User: The target is a CoA-binding domain-containing protein from Gammaproteobacteria, possibly just one domain of it: MQRVLIIGASPKPDRYAYKALKMLQEYGHEVSLLAPNWETINGLPVYRNIADVPEPIDTVTLYVNPSRLGAYIDDLLSLKPRRVIFNPGTESDEAATQLVSQDIEALEACTLVLLRTEQFD

The starting design is a 93-residue minibinder: KRERILRKIDRVAERFKNDPNADLLEQMFELFEIARDIKEISPDLSKLVRRETRRVFAPPMLRDEDDEEDPEEASKKFRKEALKLLEKMKELL

Predicted starting complex, target first:
Amino acid sequence: MQRVLIIGASPKPDRYAYKALKMLQEYGHEVSLLAPNWETINGLPVYRNIADVPEPIDTVTLYVNPSRLGAYIDDLLSLKPRRVIFNPGTESDEAATQLVSQDIEALEACTLVLLRTEQFD
Amino acid sequence: KRERILRKIDRVAERFKNDPNADLLEQMFELFEIARDIKEISPDLSKLVRRETRRVFAPPMLRDEDDEEDPEEASKKFRKEALKLLEKMKELL
């Protein structure tokens, strides 16, 4: 069991962030949600700020455009997760370099594929 | 092994062509599975296929709340790109 933060959470079933929430819970992980919208998703609170997210967080999985990632990077570094997963389209070499400089693993992968193939843990 | 991979690519391509409402997540899984199978005979080609799969799935992965694109039109564009990738895999194998 890992404690996972989804940045870019959505309640819409066709969004990959929602599919990730469902699959993470199915595999027995504890999920926290961050997004600019919604009060709850599937009964879970949605946080606006990383500072409000219950710690510790083992893995952060990104579902936000890289252009928006700059707003989160300082808070991500302070959160000190073990790992940040850059899903397809979310990659940032600058953010990855900053994460690695603080001993946070920066992994270019797909969270859903890692779960499906038992490589998430 | 090459022939088995080529047959799998053909089956996946036919499924993508024939099901306009196919689950994008399952399509992504199938493309990554093909990349894994290719690794057994060409690690370099497998790496290319993984990179191209990430490129193809980047737009649907990042769809924004403000995105006005019709879901049906988005699915058509994605399917077109996925089929191009499958044809490229066959040419390079």

How does it sit?

Model: All structures here are computed, so every binding effect is a prediction. The binder's second helix lays Leu25, Met28, Phe29 and Phe32 across target Tyr16, Cys110, Leu112 and Val113. Its third helix covers target Pro88, and the following loop reaches target Lys12, Asp14 and Arg15.

User: Binder Ala58 grazes target Pro88 and Gly89, while Arg63 forms a salt bridge with target Asp14 and contacts Arg15. Does Ala58Thr with Arg63Lys improve affinity?

Model: No, predicted affinity is poorer, so the start remains the working design. No reliable pose emerges. Lysine keeps the charge, so I suspect the bulkier threonine, though neither mutation is tested alone.

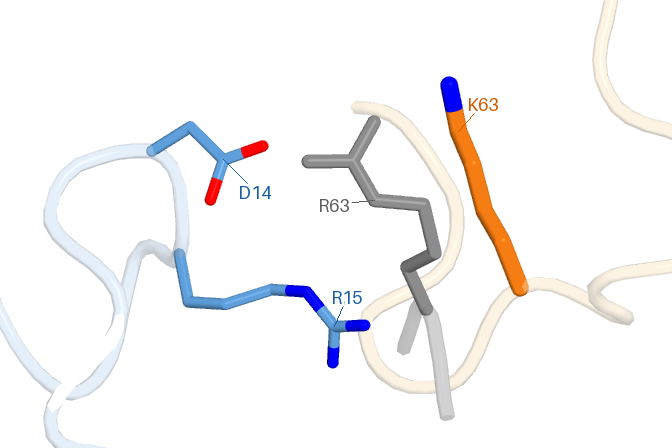
Arg63Lys near target Asp14 and Arg15, with the old side chain gray, the new one orange and target residues blue. Throughout, dashed lines are the polar contacts of just the one model drawn; the discussion ignores those that don't recur across predictions.

User: Binder Leu24 brushes target Tyr16, and Glu65 pairs with target Lys12 and Arg15. Would Leu24Ile with Glu65Asp hurt the grip?

Model: No, predicted binding holds steady, and neither is kept. Ile24 packs against Tyr16 and Asp65 preserves the salt bridges, while binder Asp64 loses its pairing with target Arg68. The shorter acid apparently does the same job.

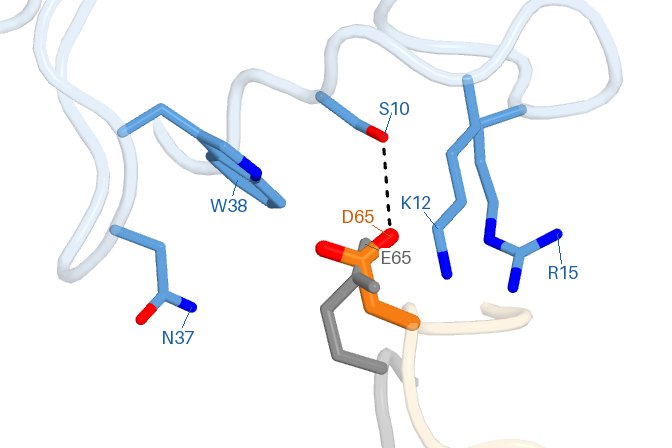
Glu65Asp with target Lys12, Arg15 and Trp38.

User: Beside Arg63 and its bridge to target Asp14, binder Asp64 contacts target Arg15 and Arg68. Would Arg63Met with Asp64Ser hurt how the binder sticks?

Model: No, likely no real effect, and the working design stays. Met63 keeps the backbone hydrogen bond to Arg15, but both residues' salt bridges go, as does binder Glu65's to Arg15. Perhaps these pairs add little, or removing a positive charge beside Arg15 compensates.

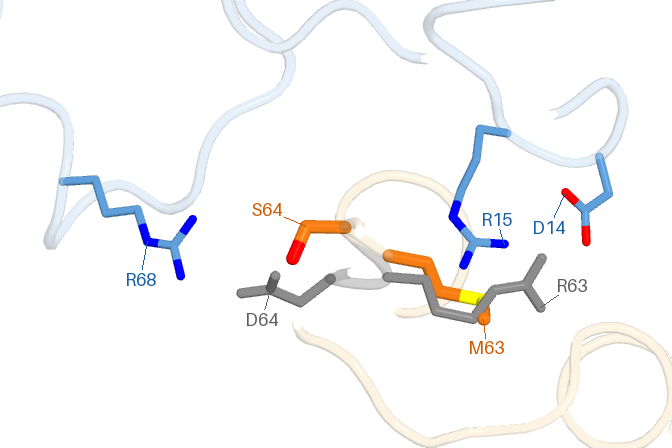
Arg63Met and Asp64Ser with target Asp14, Arg15 and Arg68.

User: Ala58Val with Asp64Thr replaces the alanine beside target Pro88 and the acid paired with target Arg68. Is this variant going to bind worse?

Model: Yes, it is predicted to, and is dropped. The model gives no dependable pose. Serine is tolerated at 64, and both variants with a beta-branched residue at 58 lose ground, suggesting crowding there.

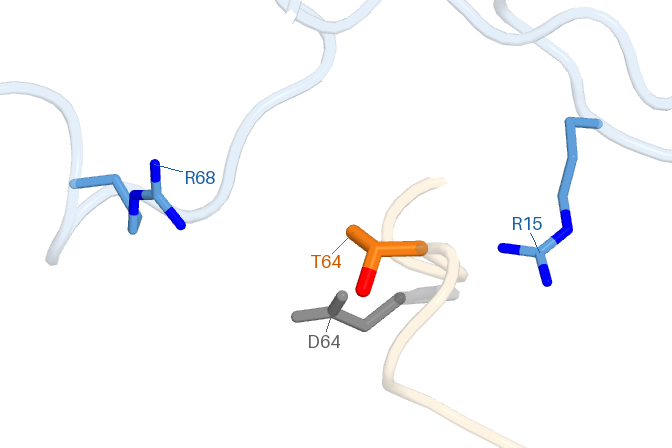
Asp64Thr near target Arg15 and Arg68.

User: Binder Arg54 lies on target Pro88, hydrogen-bonds to the Phe86 and Ala109 backbones and pairs with Glu91. What happens with Arg54Met plus Arg63Ile, which removes the partner of target Asp14?

Model: Predicted binding stays level, so nothing carries forward. Met54 loses the polar contacts but still packs on target Pro88, Glu108 and Ala109, while Ile63 hardly reaches Arg15. Covering this patch may matter more than charge.

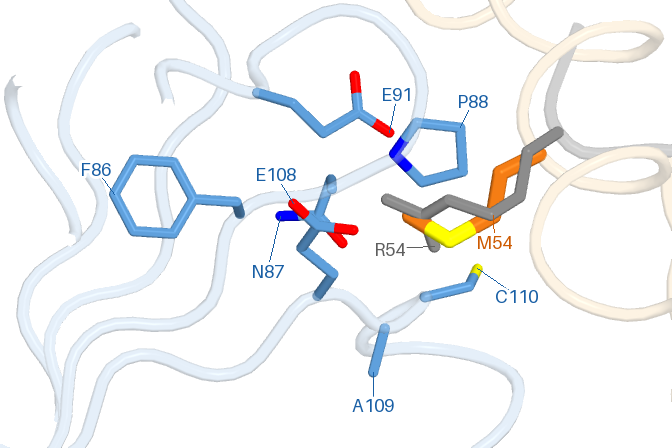
Arg54Met among target Phe86, Pro88, Glu91, Glu108 and Ala109.

User: Binder Leu62 nestles against target Val64, Asn65, Gly89 and Thr90, and Leu24 skims target Tyr16. Does Leu24Asn with Leu62Phe give better affinity?

Model: No, computed affinity is poorer, and both are discarded. The pose is too uncertain to read. A rigid ring may not fit at 62, or asparagine may disturb the binder's helix.

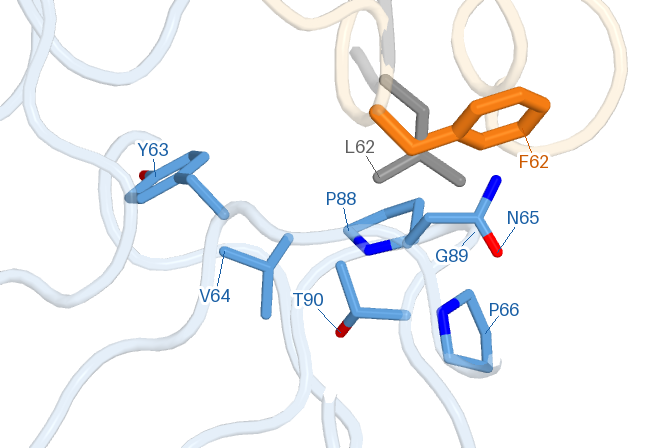
Leu62Phe near target Val64, Asn65, Gly89 and Thr90.

User: Would Leu24Ile, at the edge of target Tyr16, hurt the grip alongside Arg63Asp, at the salt bridge to target Asp14?

Model: Yes, it is expected to weaken binding, so the start stays. No trustworthy pose appears. Since Ile24 is tolerated in an earlier variant, the likelier cause is Asp63 repelling Asp14.

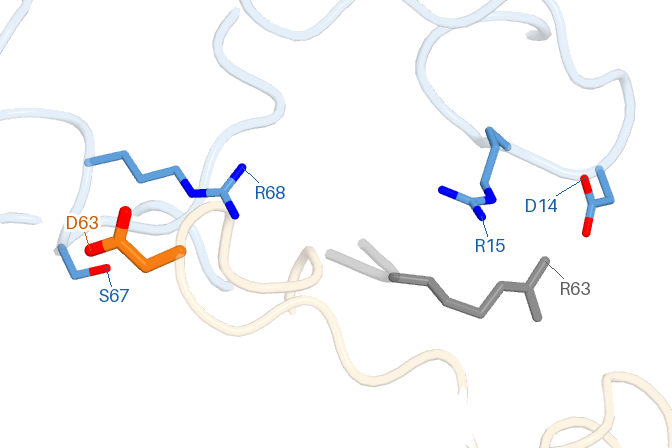
Arg63Asp, overlaid on the earlier design's pose, near target Asp14 and Arg15.

User: Binder Phe29 rests on target Leu112, Val113 and Arg116. Would Phe29Tyr hurt, together with Arg63His opposite target Asp14?

Model: No, the model shows no real effect, and neither is adopted. Tyr29 now touches target Val113 and Thr117, and His63 only grazes Arg15. Binder Asp23 gains a salt bridge to Arg116 while Glu65 loses its bridge to Arg15, so gains and losses may cancel.

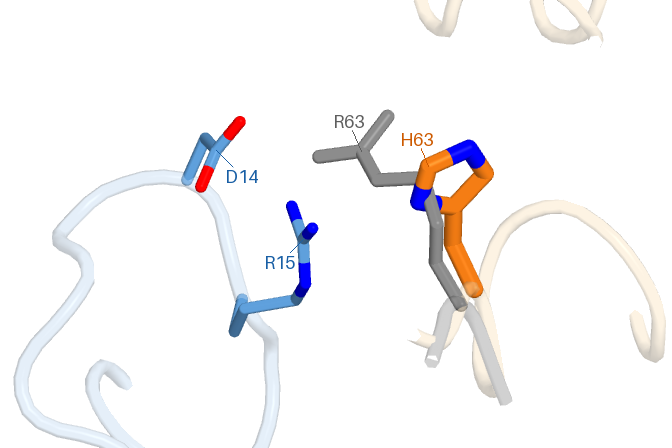
Arg63His beside target Asp14 and Arg15.

User: Binder Phe57 leans on target Tyr16, and Met61 on target Tyr16, Tyr63, Asn87 and Pro88. Is the Phe57Met, Met61Ile variant going to bind worse?

Model: No, better by prediction, and it becomes the working design. Met57 now packs on target Pro88 and Cys110, while Ile61 holds Tyr16, Tyr63 and Pro88. The pair probably fits this hydrophobic center more snugly, though their contributions can't be separated.

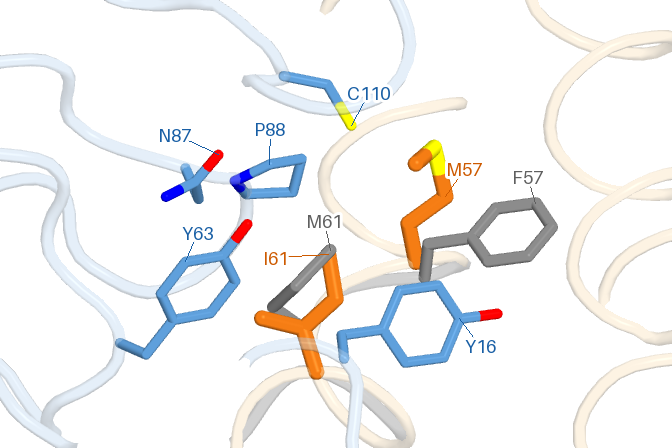
Phe57Met and Met61Ile among target Tyr16, Tyr63, Pro88 and Cys110.

User: Binder Glu52 has no lasting target contact, and Leu62 sits between target Val64 and Thr90. What happens with Glu52Leu and Leu62Met?

Model: Binding probably improves, and both carry forward. Met62 keeps leucine's contacts and adds target Tyr63, so a flexible chain may settle where phenylalanine perhaps cannot. Leu52 still makes no steady contact, leaving any contribution from it unexplained.

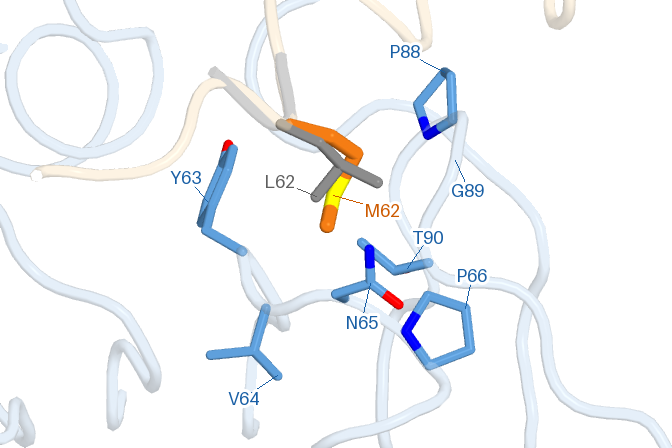
Leu62Met with target Tyr63, Val64, Asn65, Gly89 and Thr90.

User: Binder Arg50 just reaches target Glu108, and Arg54 bonds to target Phe86, Ala109 and Glu91. Does Arg50His with Arg54Phe give better affinity?

Model: Yes, predicted affinity is better, making this the working design. His50 hydrogen-bonds to Glu108, Phe54 spreads over target Pro88, Glu91, Glu108 and Ala109, and binder Ala58 now packs on Pro88. The ring's broad cover and the histidine's bond plausibly outweigh the lost salt bridge.

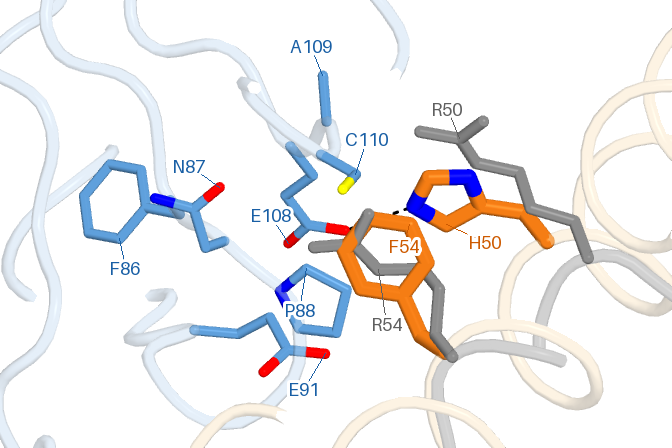
Arg50His and Arg54Phe with target Pro88, Glu91, Glu108 and Ala109.

User: Binder Leu25 packs on target Leu112, and Leu24 lightly touches target Tyr16. Would Leu24Ile with Leu25Asp hurt the grip?

Model: No, it is predicted to improve it, and both are kept. Asp25 hydrogen-bonds to Tyr16 and forms a salt bridge with target Lys19, while Ile24 remains peripheral. Those polar partners make aspartate the likelier source of the gain.

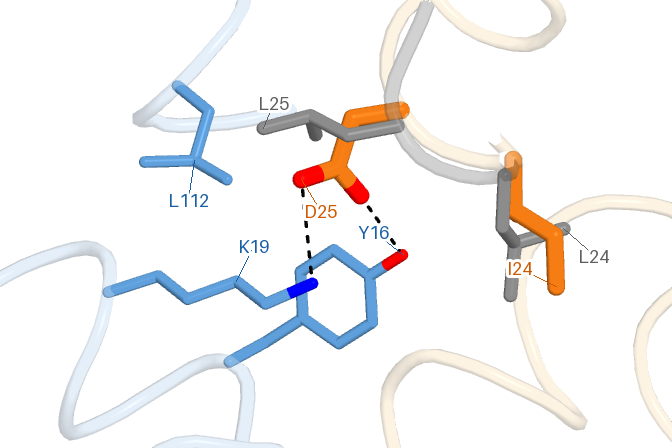
Leu24Ile and Leu25Asp near target Tyr16, Lys19 and Leu112.

User: Binder Phe54 covers target Pro88 and its neighbors, and Pro60 brushes target Tyr16. Would Phe54Gln with Pro60Ile hurt how it sticks?

Model: No, it should help, according to the model, and both join the working design. Gln54 still packs on Pro88 and Ala109, adding hydrogen bonds to target Glu91 and the Phe86 backbone. Ile60 packs against Tyr16, and binder Met28 moves onto target Cys110 and Val113. Either mutation could help: glutamine combines packing with polar bonds, and removing proline may steady the helix.

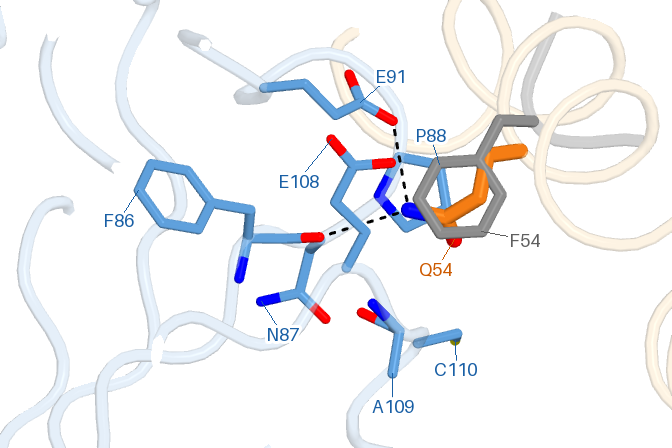
Phe54Gln among target Phe86, Pro88, Glu91 and Ala109.

User: Binder Glu26 pairs with target Arg116, and Gln54 bonds to target Phe86 and Glu91. Is the Glu26Trp, Gln54Thr variant going to bind worse?

Model: Yes, the prediction is worse, so the working design stays. Trp26 rests on Arg116 without a salt bridge, and Thr54 keeps only target Pro88, seemingly too short to span the patch. Either loss could be responsible.

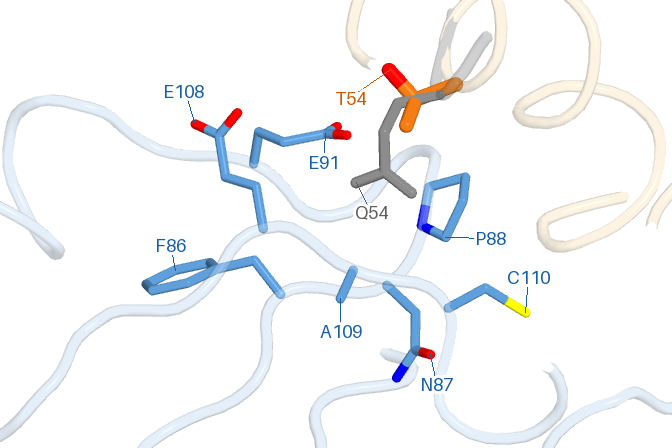
Gln54Thr with target Phe86, Pro88, Glu91 and Ala109.

User: What happens with Glu26Ala, at that bridge to target Arg116, and Ile61Pro, where isoleucine packs on target Tyr16, Tyr63 and Pro88?

Model: Predicted binding deteriorates sharply, and neither is kept. The binder shifts, Ala26 has no steady contact, and Pro61 makes only a backbone hydrogen bond to target Arg15. Binder Met62 also leaves target Tyr63 and Val64. Losing central packing and a salt bridge together probably unseats it.

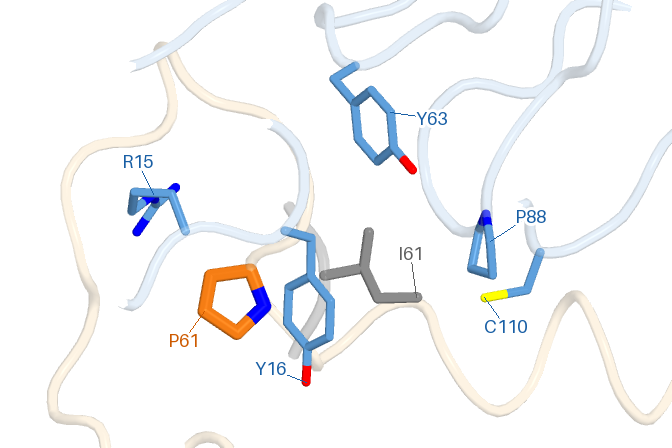
Ile61Pro near target Arg15, Tyr16, Tyr63 and Pro88.

User: Binder Glu26 pairs with target Arg116, and Glu65 with target Lys12 and Arg15. Does Glu26Arg with Glu65Ile give better affinity?

Model: No, predicted affinity is far poorer, and the variant is dropped. The pose moves: Arg26 finds no stable partner, Ile65 lands on target Tyr63, Val64 and Asn65, and binder Met28 and Phe32 leave target Cys110. Both acids are gone, and Arg26 may also repel Arg116.

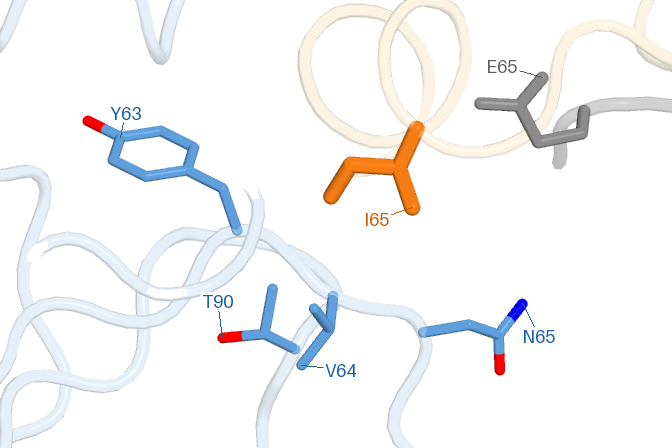
Glu65Ile, with the two binders superimposed, near target Tyr63, Val64, Asn65 and Thr90.

User: Which design comes out best overall?

Model: The working design carrying Leu24Ile, Leu25Asp, Arg50His, Glu52Leu, Arg54Gln, Phe57Met, Pro60Ile, Met61Ile and Leu62Met. It has a confidently modeled interface and is predicted to bind far better than the start: KRERILRKIDRVAERFKNDPNADIDEQMFELFEIARDIKEISPDLSKLVHRLTQRVMAPIIMRDEDDEEDPEEASKKFRKEALKLLEKMKELL

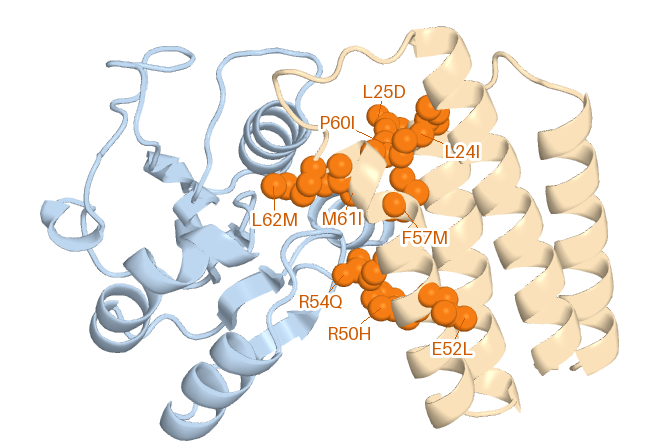
The whole final complex, target pale blue and binder pale orange, with side chains that differ from the start as orange spheres.

User: What does this target want from a binder?

Model: The predictions favor a hydrophobic center. Binder Met28, Phe29 and Phe32 cover target Cys110, Leu112 and Val113. Met57, Ile60, Ile61 and Met62 supply nonaromatic packing around target Tyr16, Tyr63 and Pro88. Binder position 54 suits a side chain long enough to span target Pro88 and Ala109, with glutamine also bonding to Phe86 and Glu91.

Around that center, they favor acids at binder positions 25, 26 and 65, facing target Lys19, Arg116 and the Lys12–Arg15 pair, respectively. Binder His50 and Arg51 meet target Glu108, while position 63 tolerates several uncharged residues.

They disfavor removing the acid at 26, beta-branching at 58, threonine at 54, proline at 61, phenylalanine at 62, aspartate at 63 and isoleucine at 65. Every variant pairs its mutations, so these preferences for individual positions remain inferences.